# Designing a minibinder for an archaeal Roadblock/LAMTOR2 domain

The target, from a Roadblock/LAMTOR2 domain-containing protein of Euryarchaeota: MIERLVADMKKIEGIAHVGIIEGSNPIISDMPPEESKVLSKTVTEIYKVSEETAKSTGMGNLEQILISGFEGKMIIAKSGDFLVGVITETKVNLGLIRLKLRSILRELKGEKK

The starting binder, 70 residues long: MKKYKFTVEFFYSDPPEDGDPDEAARRLIIAAKDAIERAQKLKKKTKDDEVADIYEGAINAYEEEIKEVQ

The site combined a target helix (including Thr42 to Thr57), a loop (Gly58 to Leu62) and an exposed strand (Glu63 to Ser68). The binder's first strand paired with that strand through backbone hydrogen bonds, while its two helices lay against the target helix. All structures and binding effects here were computed, and no binder was made or assayed. Each mutant was built on, and compared with, the best design so far, called the baseline.

## 1. Y4F/S13F

Two loop residues flanking the binder's strand became phenylalanine. Tyr4 had rested on target Phe70, while Ser13 had hydrogen-bonded to the backbone of Asn61 and touched Glu63. The mutant ranked worse, and no reliable complex emerged. Each replacement removed a hydroxyl and S13F also added bulk, but their effects could not be separated.

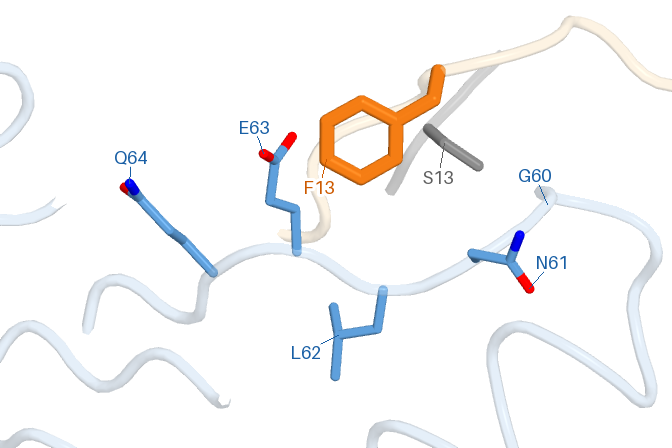
S13F near target Asn61 and Glu63, with the old side chain gray, the new one orange and target residues blue. Throughout, dashed lines are the polar contacts of just the one model drawn; the discussion ignores those that don't recur across predictions.

## 2. F10N/A35G

Binder Phe10, on the strand, had packed against target Ser50, Leu62 and Ile65; Ala35, in the first helix, had only grazed Val49 and Thr53. The pair was predicted to be deleterious, leaving the binding mode uncertain. Asparagine is a poor substitute for a ring among nonpolar side chains, and glycine tends to loosen helices, so either could have been responsible.

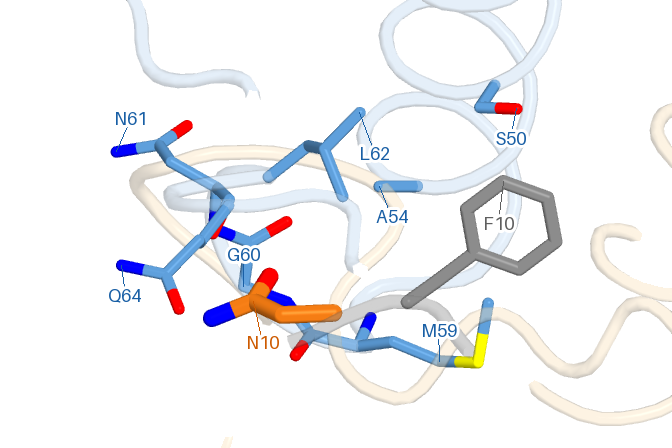
F10N overlaid on the baseline pose, near target Ser50, Ala54 and Leu62.

## 3. Y62H

Tyr62, in the binder's second helix, had lain against target Val49 and hydrogen-bonded to Ser50. With histidine there, the binder was less likely to bind, by the model, and could not be placed with confidence. The shorter ring may have been unable to cover the valine and reach the serine at once.

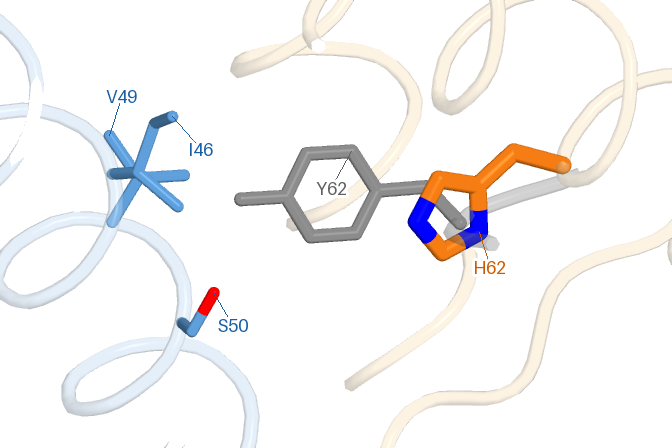
Y62H overlaid on the baseline pose, beside target Ile46, Val49 and Ser50.

## 4. Y55F

This replacement removed only the hydroxyl of binder Tyr55, a second-helix residue packed against target Thr42 and Ile46. The mutant was inferior by the score and had no dependable pose. Since phenylalanine kept the ring, the hydroxyl seemed to matter, although the baseline showed no hydrogen bond from it to the target.

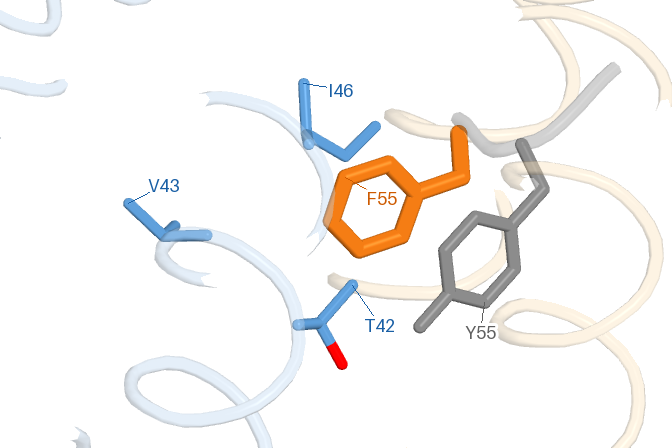
Y55F beside target Thr42, Val43 and Ile46.

## 5. T7H

Histidine replaced Thr7 in the binder's strand, where the main chain had hydrogen-bonded to that of target Ser68. The change was predicted to be beneficial. His7 kept the same backbone pairing and added no contact, so the contacts did not account for the gain. T7H entered the baseline.

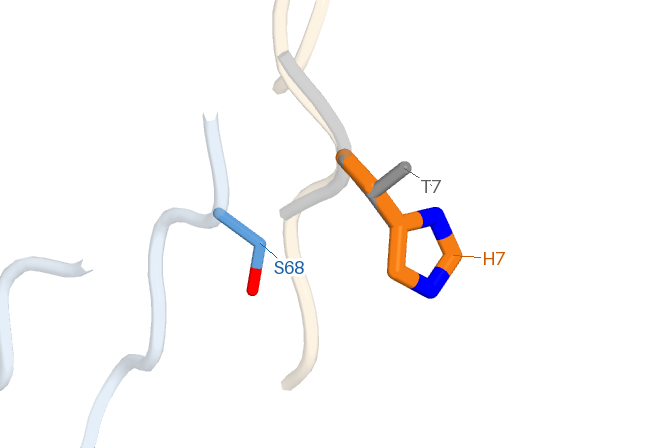
T7H opposite target Ser68.

## 6. S13T

In the new baseline, binder Ser13 paired with the backbone of target Asn61 and touched Glu63. Threonine, which adds one methyl group, ranked worse and gave no trustworthy complex. A branched side chain may have crowded the loop just beyond the strand, an interpretation also compatible with the result for the bulkier Phe13.

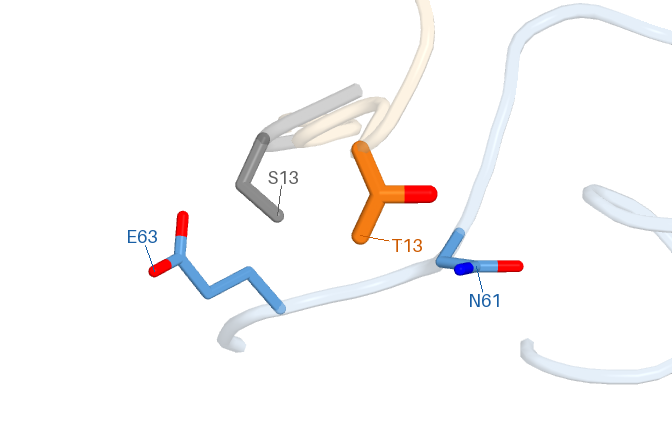
S13T overlaid on the baseline pose, near target Asn61 and Glu63.

## 7. Y55F

Phenylalanine was tried at binder position 55 in the His7 background, where the tyrosine still packed on target Thr42 and Ile46. The prediction was strongly deleterious, and the docking was again unresolved. The repeat suggested that a wholly nonpolar ring suited this spot poorly, perhaps because the charged target residue Glu45 lay nearby.

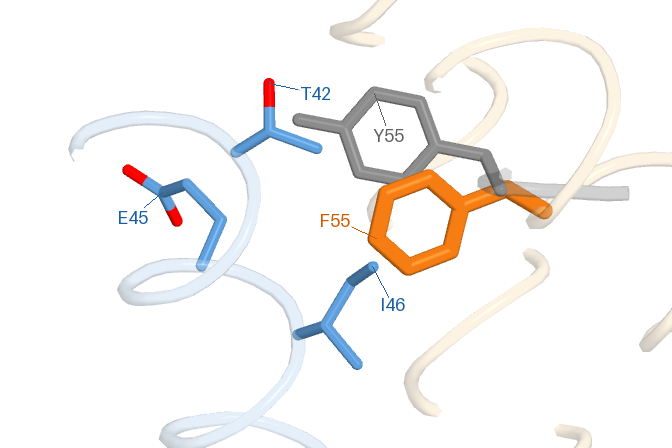
Y55F overlaid on the baseline pose, beside target Thr42, Glu45 and Ile46.

## 8. Y12S/L28F

Tyr12, on the binder's strand, had nestled among target Ala54, Met59, Asn61 and Leu62, while Leu28 in the first helix had touched Thr57 and Met59. This mutant ranked far worse, with no convincing pose. Serine would have left a gap and phenylalanine might have crowded the same region, but neither was examined alone.

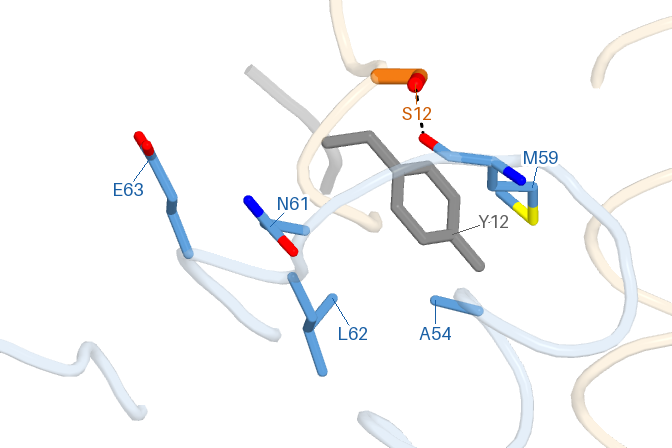
Y12S near target Ala54, Met59, Asn61 and Leu62.

## 9. V51A

Val51, early in the binder's second helix, had packed against target Thr42. Trimming it to alanine made the binder much more likely to bind, by the model. Ala51 still touched Thr42, and binder Asp48 gained a contact with target Val38. The smaller residue probably let this end of the helix settle closer, and alanine also favors helices more than valine does. V51A joined T7H in the baseline.

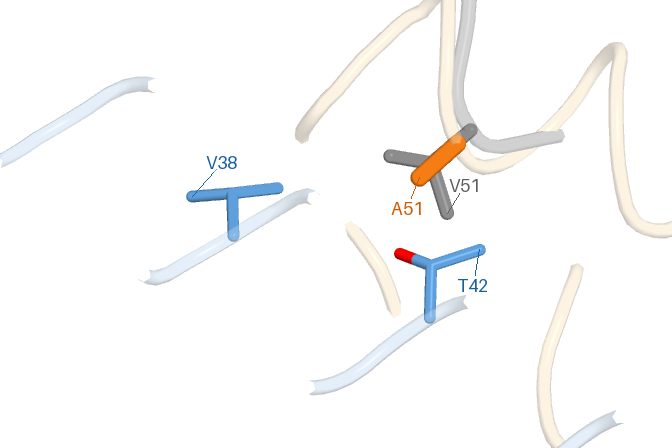
V51A beside target Val38 and Thr42.

## 10. A51Y

The same binder position, now an alanine against target Thr42, received a tyrosine. The result was far inferior by the score, and no firm placement was found. Alanine had outranked both valine and tyrosine, which pointed to very little room between the helices here.

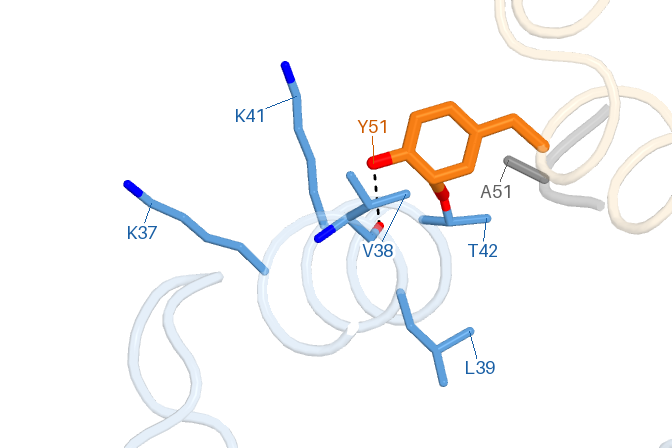
A51Y among target Val38, Leu39, Lys41 and Thr42.

## 11. Y62S

Serine replaced binder Tyr62, which had continued to cover target Val49 and hydrogen-bond to Ser50. The mutant ranked much worse and lacked a credible binding mode. Serine retained a hydroxyl but held it close to the backbone. Together with Y62H, this implied that the position needed the length and ring surface of tyrosine as well as a polar group.

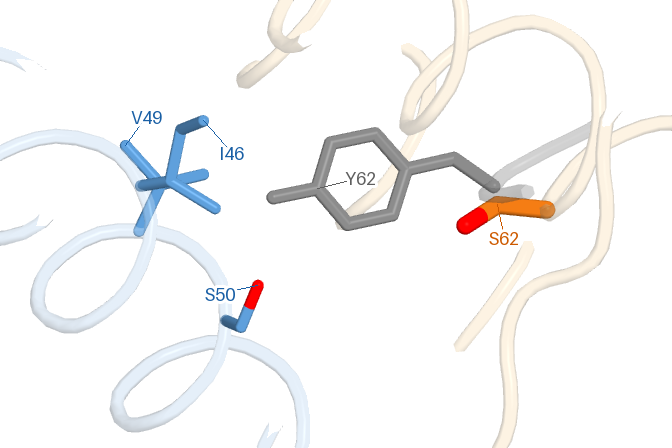
Y62S overlaid on the baseline pose, beside target Ile46, Val49 and Ser50.

## 12. E9M/Y55E

Binder Glu9 had both paired with and packed against target Leu66 across the strands, and Tyr55 had rested on Thr42 and Ile46. The double replacement was predicted to be highly deleterious, with the complex poorly defined. Methionine could in principle keep the backbone pairing, whereas Glu55 would remove a ring and bring negative charge near target Glu45. Y55E was thus the likelier cause, though that remained an inference.

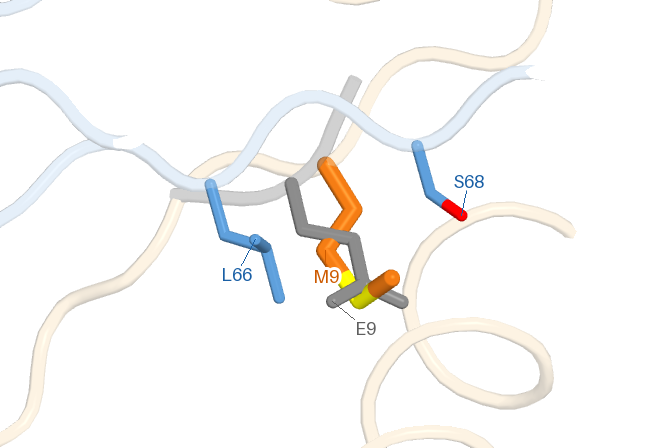
E9M near target Leu66 and Ser68.

## 13. L42F/I54L

One residue changed in each binder helix. Leu42 had touched target Glu45, and Ile54 had packed on Thr42 and Ile46. The mutant was superior by the score.

Phe42 stayed against Glu45, while Leu54 kept Thr42 and traded Ile46 for Ile67 on the target strand. Binder Tyr55 also gained a hydrogen bond to Glu45, and Tyr62 now packed on Ser50. The helices appeared to have seated more snugly, but neither replacement could be credited alone. Both were carried into the baseline.

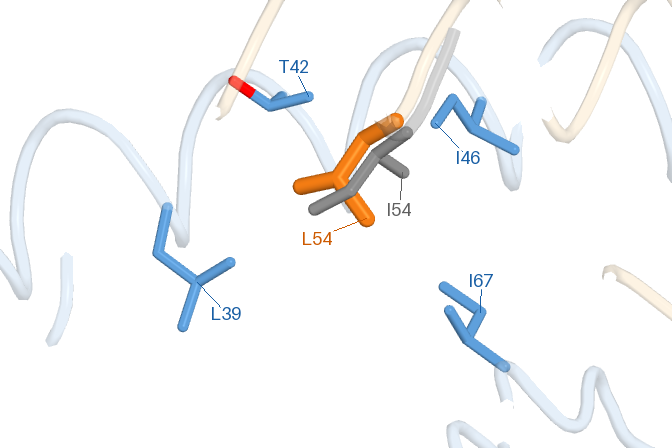
I54L among target Leu39, Thr42, Ile46 and Ile67.

## 14. Y55F

Binder Tyr55 now hydrogen-bonded to target Glu45 in addition to packing on Thr42 and Ile46. Exchanging it for phenylalanine gave a mutant that ranked worse. This time the pose held: Phe55 touched all three residues but could form no hydrogen bond. Losing that bond plausibly contributed, although the earlier baselines had favored tyrosine without it, suggesting a broader preference for a polar tip on the ring.

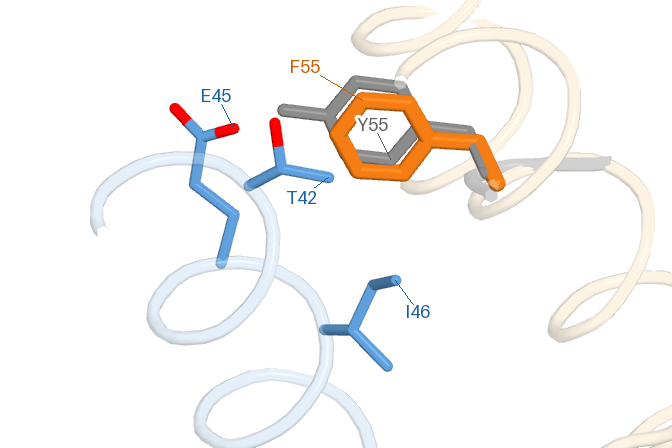
Y55F beside target Thr42, Glu45 and Ile46.

## 15. F11D/P16N

Phe11, on the binder's strand, had paired with the backbone of target Glu63 and Gln64 and packed on Gln64, Leu66 and Arg98. Pro16, in the following loop, had touched Met59. By the model, the mutant was far less likely to bind, and its position on the target was unclear. Aspartate would have uncovered Leu66 and asparagine could have loosened the loop. Any attraction between Asp11 and Arg98 was apparently too little to compensate.

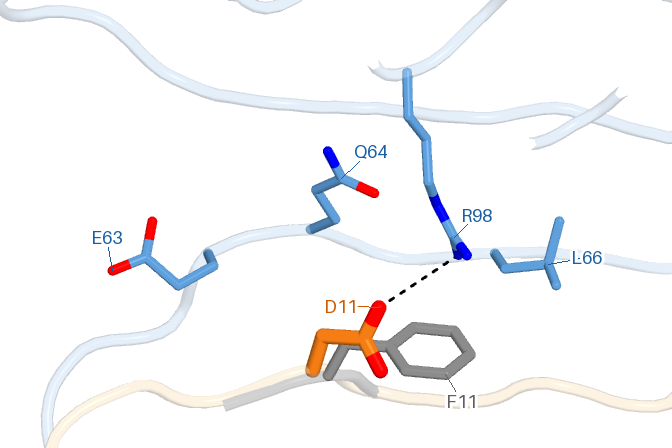
F11D near target Glu63, Gln64, Leu66 and Arg98.

## 16. K5I

Lys5, in the loop before the binder's strand, had only brushed target Ser68, Gly69 and Phe70. Isoleucine there was predicted to be strongly deleterious. Ile5 made faint contact with Ile67 and Ser68, and neighboring binder Phe6 lost its packing on Ile67. The branched, nonpolar residue may have shifted this segment, so that a change at the rim cost a more substantial contact next door.

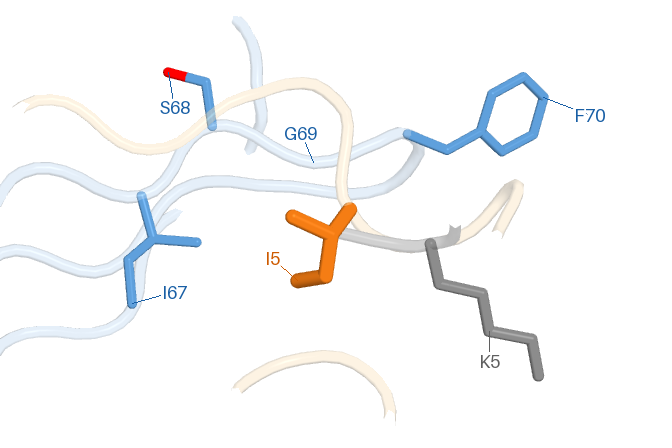
K5I near target Ile67, Ser68, Gly69 and Phe70.

## 17. A35K

Ala35, in the binder's first helix, had sat just within reach of target Val49 and Thr53. The lysine mutant ranked far worse and yielded no reliable pose. The alanine's sparse contacts probably reflected its small size more than spare room, and a long, charged side chain would have been hard to accommodate.

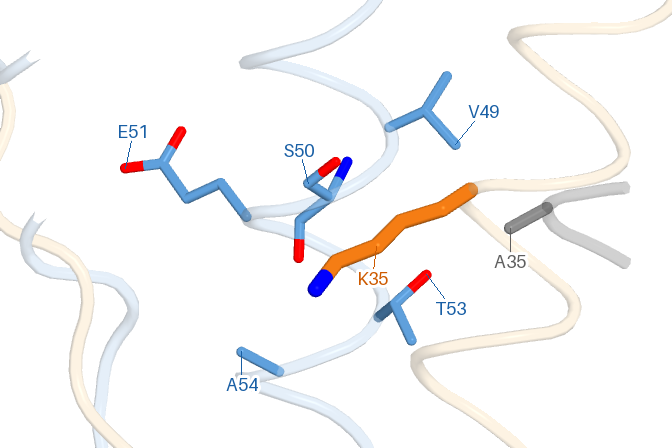
A35K overlaid on the baseline pose, near target Val49, Ser50 and Thr53.

## 18. R27Y

Binder Arg27, also in the first helix, had lain against target Ser56 and Thr57. Tyrosine proved inferior by the score. It made only glancing contact with both residues, perhaps because a rigid ring could not follow this polar surface as the flexible arginine had.

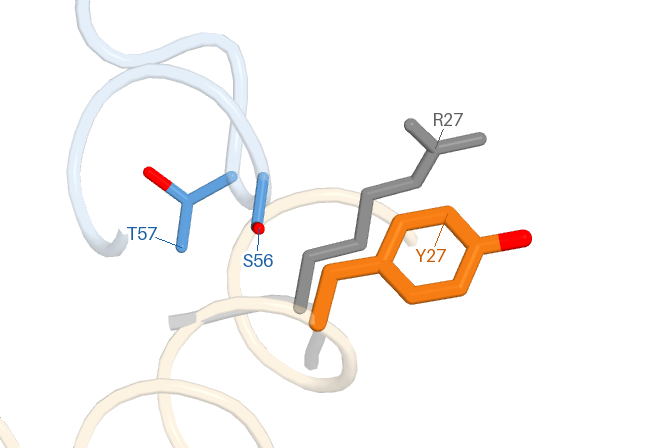
R27Y beside target Ser56 and Thr57.

## The best design and what the target wants

The best design came from mutant 13 and carried T7H/L42F/V51A/I54L. It ranked far better than the starting binder, and its interface was predicted with confidence.

Its sequence: MKKYKFHVEFFYSDPPEDGDPDEAARRLIIAAKDAIERAQKFKKKTKDDEAADLYEGAINAYEEEIKEVQ

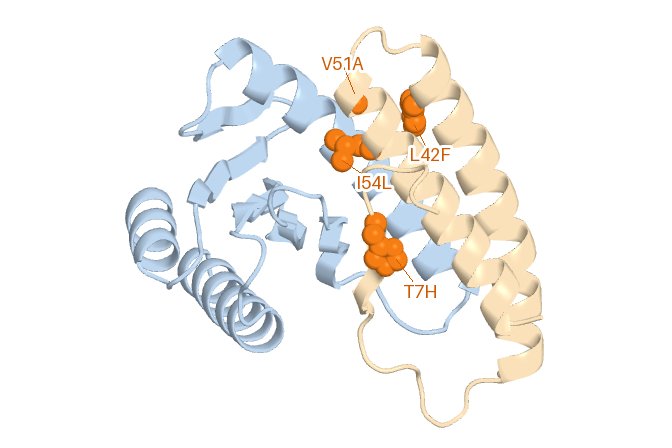
The final complex, with the target pale blue, the binder pale orange and the side chains that differ from the start as orange spheres.

The predictions favored a binder strand paired along the target from Asn61 to Ser68, with aromatic side chains covering the adjacent surface: binder Phe6 on target Ile67, Phe10 on Leu62 and Ile65, Phe11 on Leu66, and Tyr12 on Ala54 and Leu62. Mutants that put small polar residues at positions 10 to 12 all ranked lower, though each carried a second replacement. Near the ends of the strand, the model preferred histidine to threonine at 7, lysine to isoleucine at 5, and serine to threonine at 13.

Against the target helix, the predictions favored tyrosine at binder positions 55 and 62, each supplying a ring for packing and a hydroxyl, directed at target Glu45 and Ser50 respectively. Alanine suited position 51, facing Thr42, and position 35, facing Val49 and Thr53. Phe42 and Leu54 were favored as a pair, and flexible Arg27 was preferred over Ser56 and Thr57. Binder Arg38 formed a salt bridge with target Glu52, while binder Glu50 lay near the like-charged target Glu35; neither position was varied.

The changes to avoid, by these predictions, were adding bulk at the two alanines, shortening either helix tyrosine or removing its hydroxyl, and assuming that a residue with few contacts could be replaced freely.